Biochemist: The target is a DUF7716 domain-containing protein from Oscillospiraceae, possibly just one domain of it: MENMQITTIKDALINAPNLLWSDSLFLPDTLIWELETKAVICDPDDVESEDDEIPQIAKEMGLPLSIGIQDIQQVMDNARQQVEDCSIEQLFEAFLYYYDNDAFIEF

The starting nanobody, numbered sequentially along its chain, is: EVQLVESGGGLVQAGGSLRLFCAASGFTLKRAAMAWLRQAPGKRREWVALILRAGSTEYADSVKDRFTISRDNAKNTVSLQMNSLKPEDTAIYFCARILPTGSILWGQGTQVTVSS

Here is the predicted structure of the unmutated complex.
Amino acid sequence: MENMQITTIKDALINAPNLLWSDSLFLPDTLIWELETKAVICDPDDVESEDDEIPQIAKEMGLPLSIGIQDIQQVMDNARQQVEDCSIEQLFEAFLYYYDNDAFIEF
Amino acid sequence: EVQLVESGGGLVQAGGSLRLFCAASGFTLKRAAMAWLRQAPGKRREWVALILRAGSTEYADSVKDRFTISRDNAKNTVSLQMNSLKPEDTAIYFCARILPTGSILWGQGTQVTVSS
Repeated sequence: MENMQITTIKDALINAPNLLWSDSLFLPDTLIWELETKAVICDPDDVESEDDEIPQIAKEMGLPLSIGIQDIQQVMDNARQQVEDCSIEQLFEAFLYYYDNDAFIEF
Repeated sequence: EVQLVESGGGLVQAGGSLRLFCAASGFTLKRAAMAWLRQAPGKRREWVALILRAGSTEYADSVKDRFTISRDNAKNTVSLQMNSLKPEDTAIYFCARILPTGSILWGQGTQVTVSS
């Protein structure tokens, strides 16, 4: 399977260094996200028709929101530069802050 | 600094209409889940309308088909169009941002009074 994987936010954050920078993480439009929130990583340009804005798997799983893997990689790197031995909870906090603010969190 | 400031409240006759506005500063609304809530005298605060990050909307049963929430990303505002107003709609109306953690950032509120 070339560039599609069903995952969780937790696993995406932990494995970010090993993911393709050109992929995106697709996320549900729910009020609250948790570490175990299901998500999909895939090529955001892999759409079925010119009118589709997101990949079919993201549509089928109800995942209309997205963030680039490159952005996630930068956020995780930034968090680890500020705090040695970042916990998954700190990485999650940094991710949520970046998603909401387009800025890196300061611990 | 992050702020939410409501406006557009006032006194209106039953059956009338009013539009509330919520201006956001310190963050961009287009990816924010936003809500309107209200608190009538002697009652607890209740949700009224919600707009999700991708634009889907939800309404409390008591206001469904009368109120419309919308987001204007160019002006960084959320609005609440209130039609067919009833005296029981009298309340302080609050704009709120709902963070993915479940935490809520509140505005100061704007008074709506519907006279019979």

Structural biologist: All the structures and outcomes here are computed predictions, and none has been confirmed by experiment.

Biochemist: What does L52W do in the binder's CDR2?

Structural biologist: It ranks worse. The leucine rests against target D29 and L31, and the much larger tryptophan may not fit there. That is a guess, since the new design has no reliable predicted pose. The starting design remains the template.

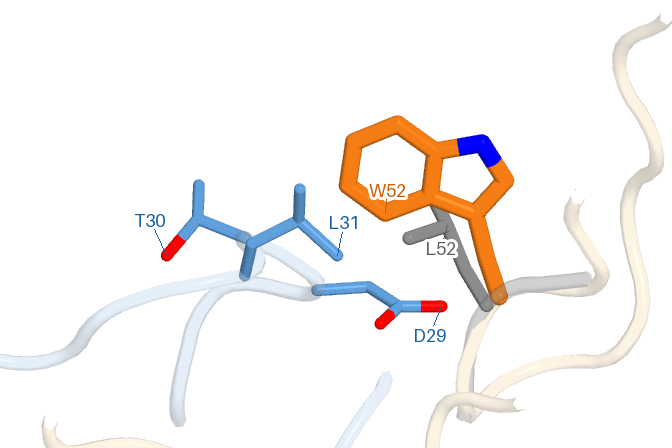
L52W beside target D29, T30 and L31, with the old side chain in gray, the new one in orange and target residues in blue. Only one of the repeated predictions is pictured each time, with dashes for its possible hydrogen bonds; only those that persist from model to model count as bonds in the text.

Biochemist: And L52K together with L99F, in CDR3?

Structural biologist: This design ranks better and becomes the template. Lysine gives up the contact with target L31 but stays against D29, where a positive charge could be welcome, though no salt bridge appears. Binder F99 only grazes target L31 and D100, as the leucine did. Neither change can be credited alone.

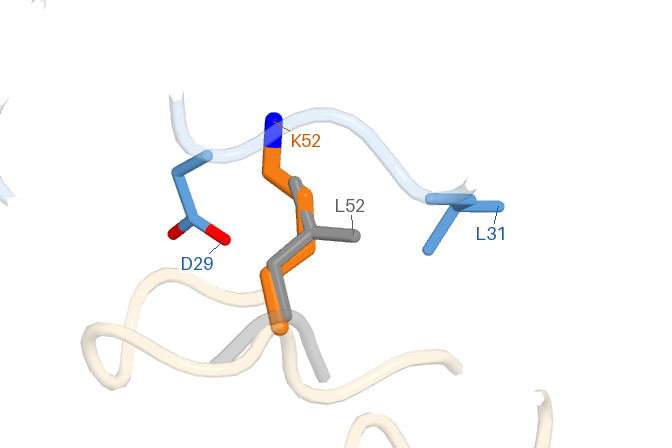
L52K with target D29 and L31.

Biochemist: What about T101S, also in CDR3?

Structural biologist: It ranks better, for reasons the contacts don't reveal. Threonine brushes target I32 and L96, and serine only L96. Binder R97 even loses its salt bridge to target D100, and binder P100 its packing on target L96. The serine is carried forward.

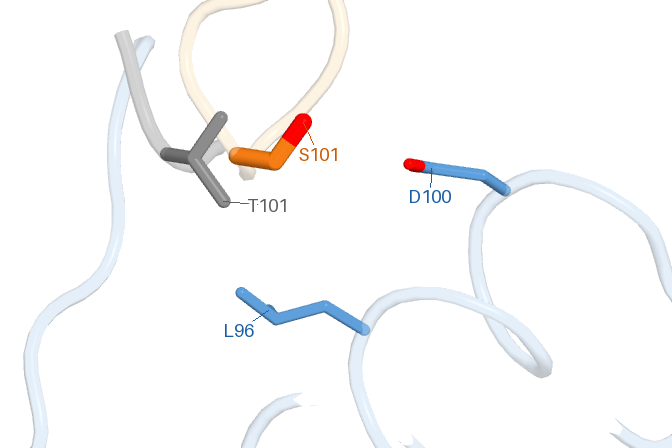
T101S with target L96 and D100.

Biochemist: Next door, how does P100L fare?

Structural biologist: Far better in the ranking, so it joins the template. Leucine keeps proline's backbone-to-backbone hydrogen bond with target W33 and its packing on W33 and D100. It also reaches target L96 and Y99, and its backbone forms a hydrogen bond to D100. Binder R53 and R97 both gain salt bridges to target D100, although R53 stops packing on target L31. Leucine probably fills this largely hydrophobic patch better, and it has the backbone NH that proline lacks.

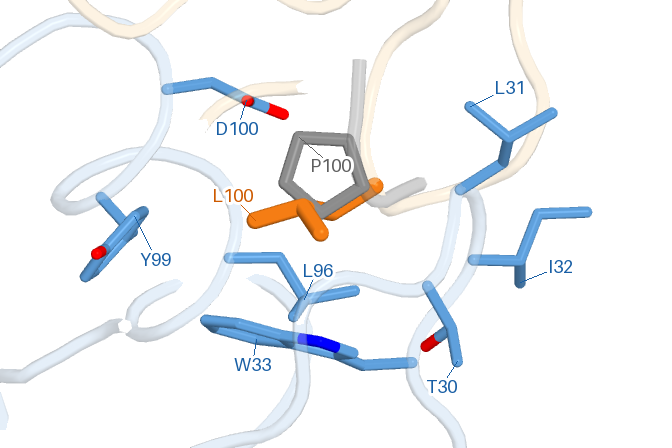
P100L among target residues including W33, L96, Y99 and D100.

Biochemist: Suppose R53Q in CDR2 is combined with F99S.

Structural biologist: That ranks far worse. Glutamine retains the contacts with target D29 and L65, but loses arginine's hydrogen bonds to the backbone of target T30 and L31 and its salt bridge to D100. Binder F99 packs on target D100 in the current template, whereas serine hardly reaches it. Binder R97 also loses its salt bridge, and binder L100 its contact with target L96. Either change could be responsible, and both are dropped.

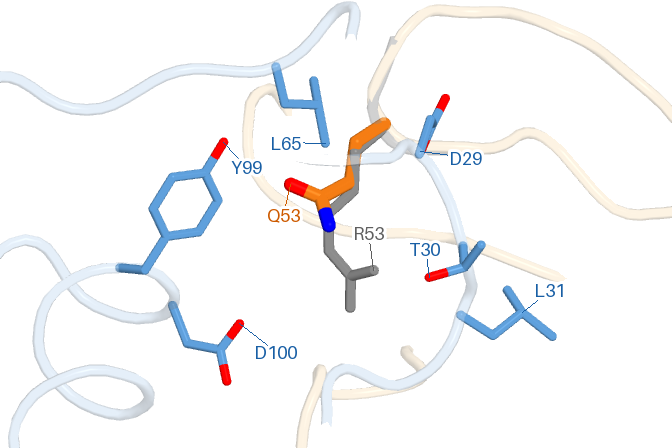
R53Q with target D29, T30, L31, L65, Y99 and D100.

Biochemist: What happens with A54R in CDR2?

Structural biologist: The design ranks worse, so alanine stays. Arginine preserves the backbone hydrogen bond to target D29 and the packing on D29 and P64, and adds packing on L65 and a salt bridge to target E53. Those contacts don't account for the result, though confining a long, charged side chain may cost more than it returns.

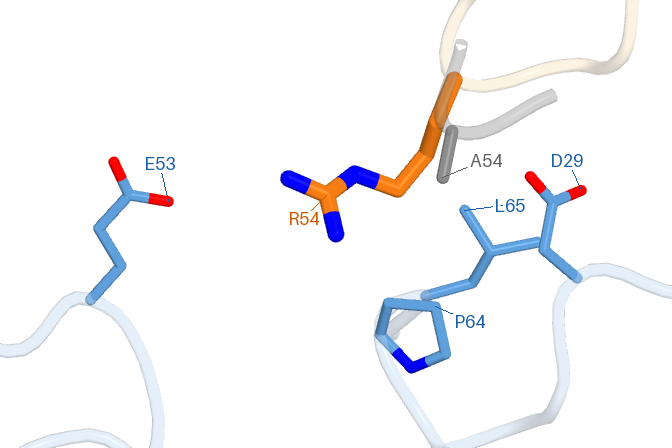
A54R with target D29, E53, P64 and L65.

Biochemist: How does L100I compare with the template?

Structural biologist: It ranks worse. Isoleucine makes all of leucine's contacts and adds target I32, while binder R31 gains a hydrogen bond to the backbone of target Y99. However, binder R53 loses its salt bridge to target D100. Branching closer to the backbone may shift the fit of the loop. Leucine is retained.

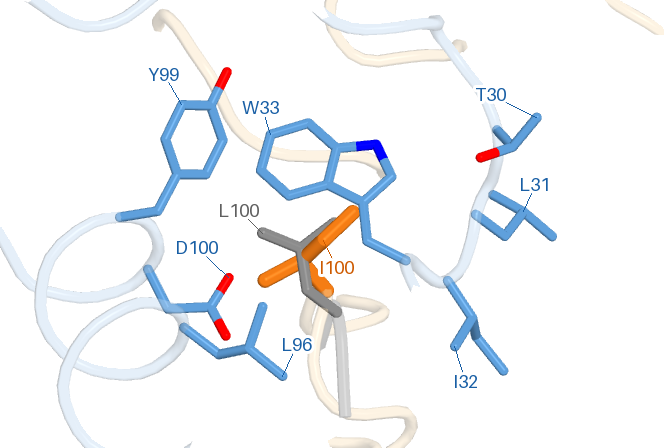
L100I among target residues including I32, W33, L96, Y99 and D100.

Biochemist: And G55E, in CDR2?

Structural biologist: The ranking is about the same. Glycine and glutamate both just skim target D29, so the added negative charge seems too peripheral to matter. The template keeps glycine.

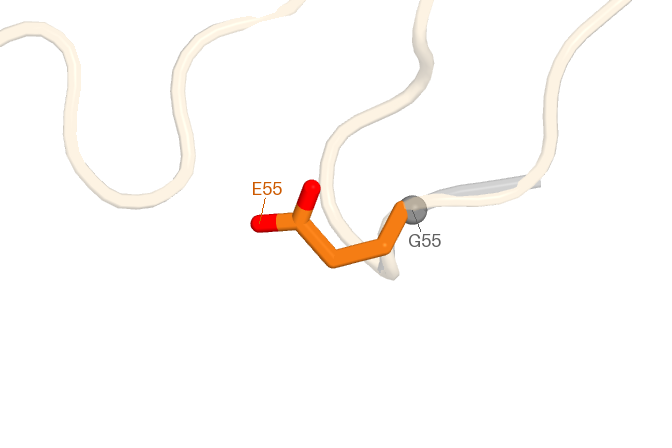
G55E, with no target residue near enough to be drawn.

Biochemist: What comes of pairing R97I with G102L in CDR3?

Structural biologist: The pair ranks far worse and is discarded. Binder R97 has a salt bridge and a hydrogen bond to target D100, while isoleucine makes no lasting target contact. Leucine packs on target I32, which glycine only brushes. Elsewhere, binder K52, R53 and I98 lose their hold on target D29, D100 and L31, respectively, while binder F27 and R31 pick up contacts at target D100 and Y99. That suggests a shifted interface, to which either change may contribute.

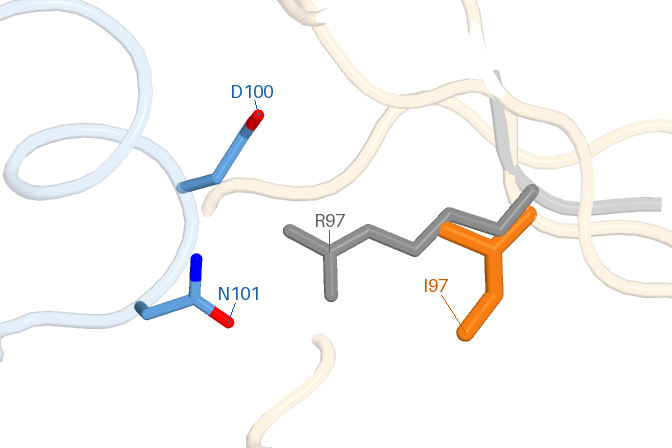
R97I with target D100 and N101.

Biochemist: What if R53Q comes with F99R?

Structural biologist: This ranks far worse too, leaving the template as it is. Glutamine again lacks the bonds to target T30, L31 and D100, and arginine at binder position 99 scarcely touches D100 despite its opposite charge. Binder A54 leaves target P64, and binder L100 loses its packing on target L96 and its hydrogen bond to D100. R53Q is a likely culprit in both designs containing it, but both also remove binder F99.

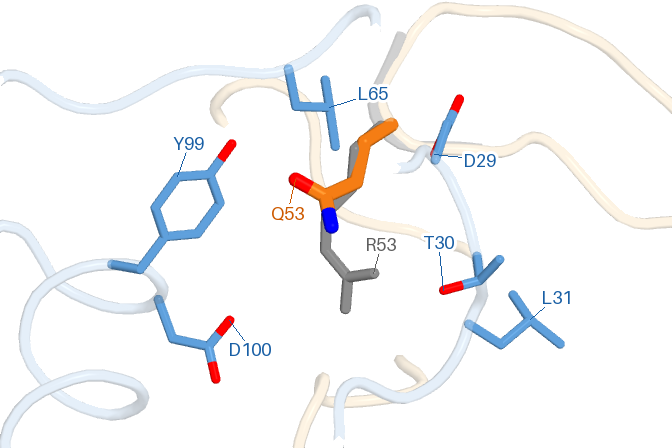
R53Q with target D29, T30, L31, L65, Y99 and D100.

Biochemist: Where does S56R, in CDR2, land?

Structural biologist: About level with the template, which keeps its serine. That serine lies at the fringe of target D29, and arginine finds no steady partner. Merely adding a positive charge near an aspartate is apparently not enough.

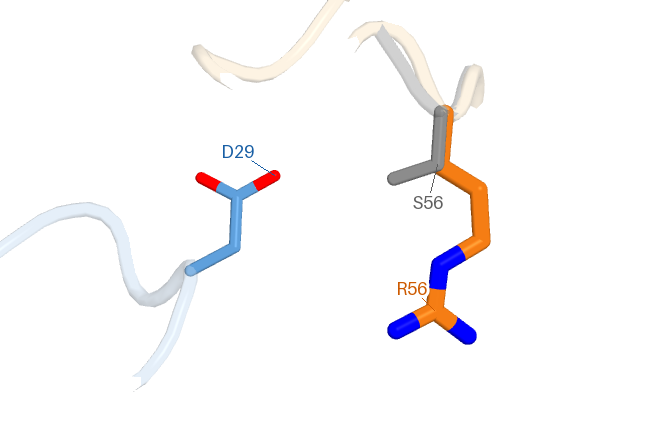
S56R with target D29.

Biochemist: How about R97D with I98L in CDR3?

Structural biologist: Together they rank worse, and neither is kept. Leucine packs on target L31 just as isoleucine does, but aspartate loses arginine's bonds to target D100 and could be repelled by it. Binder R31 gains contacts with target Y99, evidently without compensating. Losing R97 is the likelier cause, though it isn't isolated.

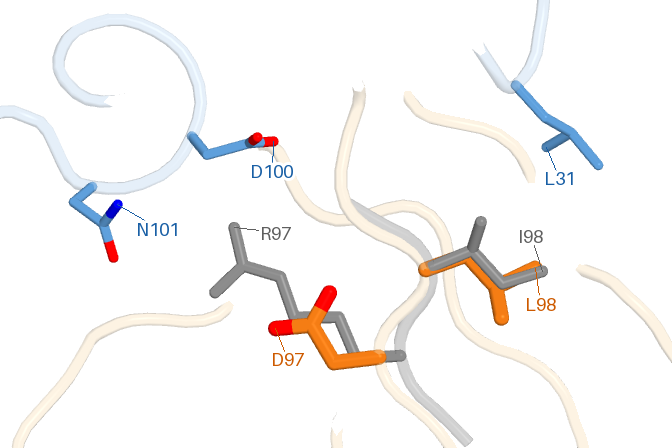
R97D and I98L with target L31, D100 and N101.

Biochemist: What does G102V do by itself?

Structural biologist: It ranks worse, so glycine remains. Valine packs on target I32, and binder R31 bonds to the backbone of target Y99. But binder L100 loses its backbone hydrogen bond with target W33, and binder R53 its salt bridge to target D100. A bulky side chain here may push CDR3 out of place, which would also fit the design containing G102L.

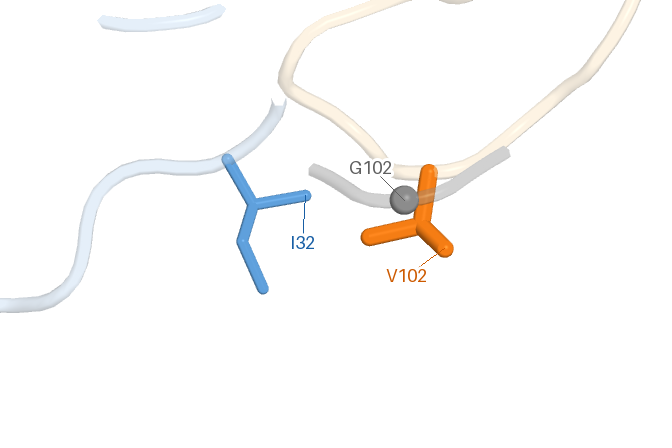
G102V with target I32.

Biochemist: And L100F?

Structural biologist: Phenylalanine ranks worse than leucine and isn't adopted. The ring extends the packing to target L31 and I32, but the backbone hydrogen bond with target W33 disappears. As with isoleucine, touching more residues doesn't help, which suggests that shape matters more here than added contact.

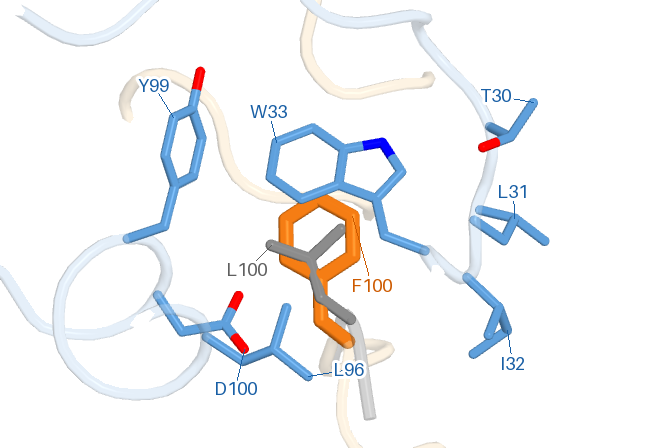
L100F among target residues including L31, I32, W33, L96, Y99 and D100.

Biochemist: What is the effect of G55P?

Structural biologist: The ranking hardly moves, and the template is unchanged. Glycine's faint contact with target D29 goes, and proline makes no steady one of its own. Since glutamate is also tolerated, this position seems to contribute little.

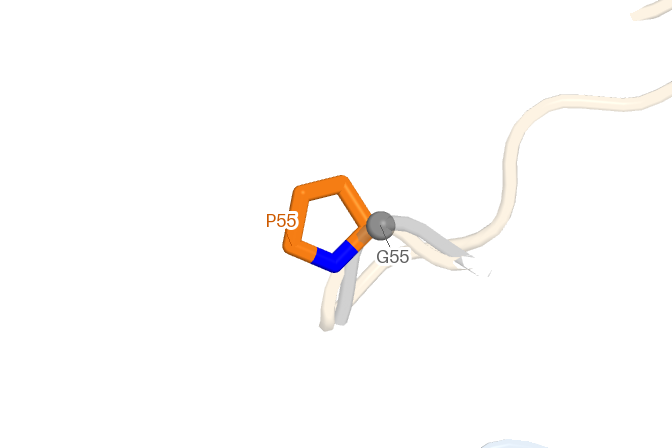
G55P, with no target residue within drawing range.

Biochemist: How does S101I turn out?

Structural biologist: It ranks about the same, so serine stays. Isoleucine packs on target L96, where serine only skims I32, L96 and D100. The added hydrophobic contact brings no clear gain, but its bulk is tolerated, so small size alone doesn't explain serine's earlier advantage over threonine.

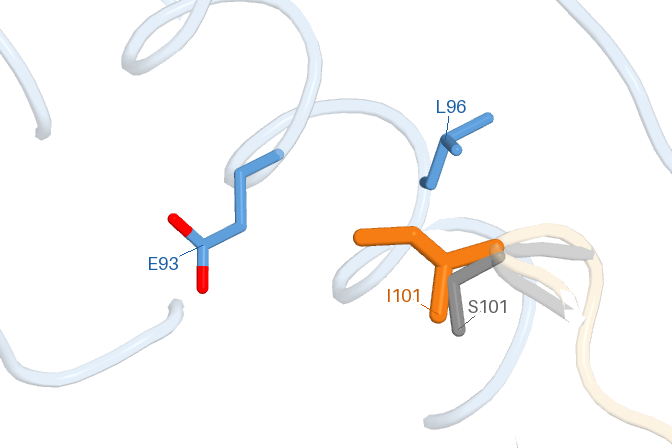
S101I with target E93 and L96.

Biochemist: And K52R together with S101T?

Structural biologist: They rank roughly even with the template and are not taken up. Arginine packs on target D29 like lysine and adds a hydrogen bond to its backbone, while threonine lightly touches target I32 and L96. The changes may both be neutral here, or they may offset each other.

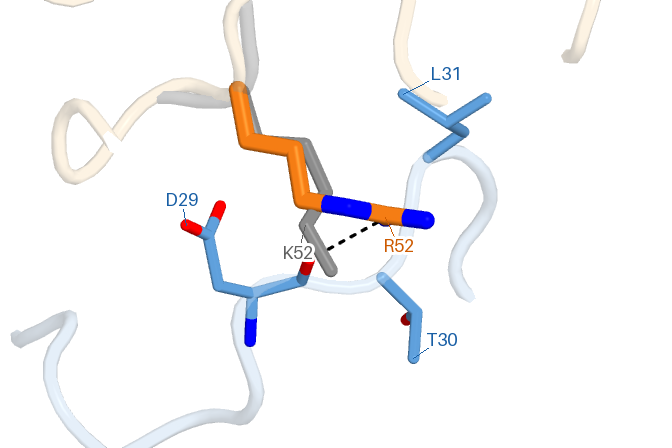
K52R with target D29, T30 and L31.

Biochemist: Which design is best overall?

Structural biologist: The template carrying L52K, L99F, P100L and T101S. It ranks far better than the start, and its interface is predicted with confidence. Its sequence is: EVQLVESGGGLVQAGGSLRLFCAASGFTLKRAAMAWLRQAPGKRREWVALIKRAGSTEYADSVKDRFTISRDNAKNTVSLQMNSLKPEDTAIYFCARIFLSGSILWGQGTQVTVSS

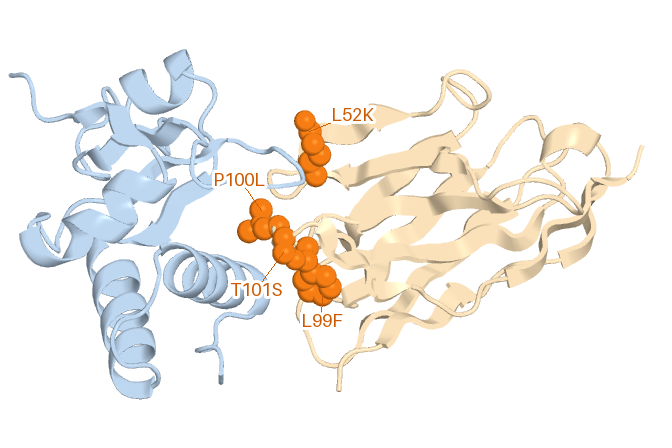
The whole final complex, with the target in pale blue, the binder in pale orange and the side chains that differ from the start as orange spheres.

Biochemist: So what does this target want from a binder?

Structural biologist: The predictions favor a binder whose CDR2 and CDR3 hold the target's loop from D29 to W33 and its helical patch of L96, Y99 and D100. The clearest preference is for leucine at binder position 100, packing on that patch while its backbone pairs with target W33. Proline, isoleucine and phenylalanine all rank worse there.

They also favor keeping binder R53 and R97, which form salt bridges to target D100, with R53 also bonding to the backbone of the target's loop. Their importance is inferred, since each is only replaced alongside another change. Hydrophobic binder L50 and I98 cover target L31, and binder F99 rests on target D100. Lysine at binder position 52, or perhaps arginine, suits target D29, and a small alanine at binder position 54 fits against target D29 and P64. Binder positions 55, 56 and 101 look more forgiving.

The predictions argue against tryptophan at binder position 52, arginine at 54 and bulk in place of glycine at 102. Extra contacts alone are no guide, especially when they come at the expense of the backbone bond to target W33 or the salt bridges to target D100.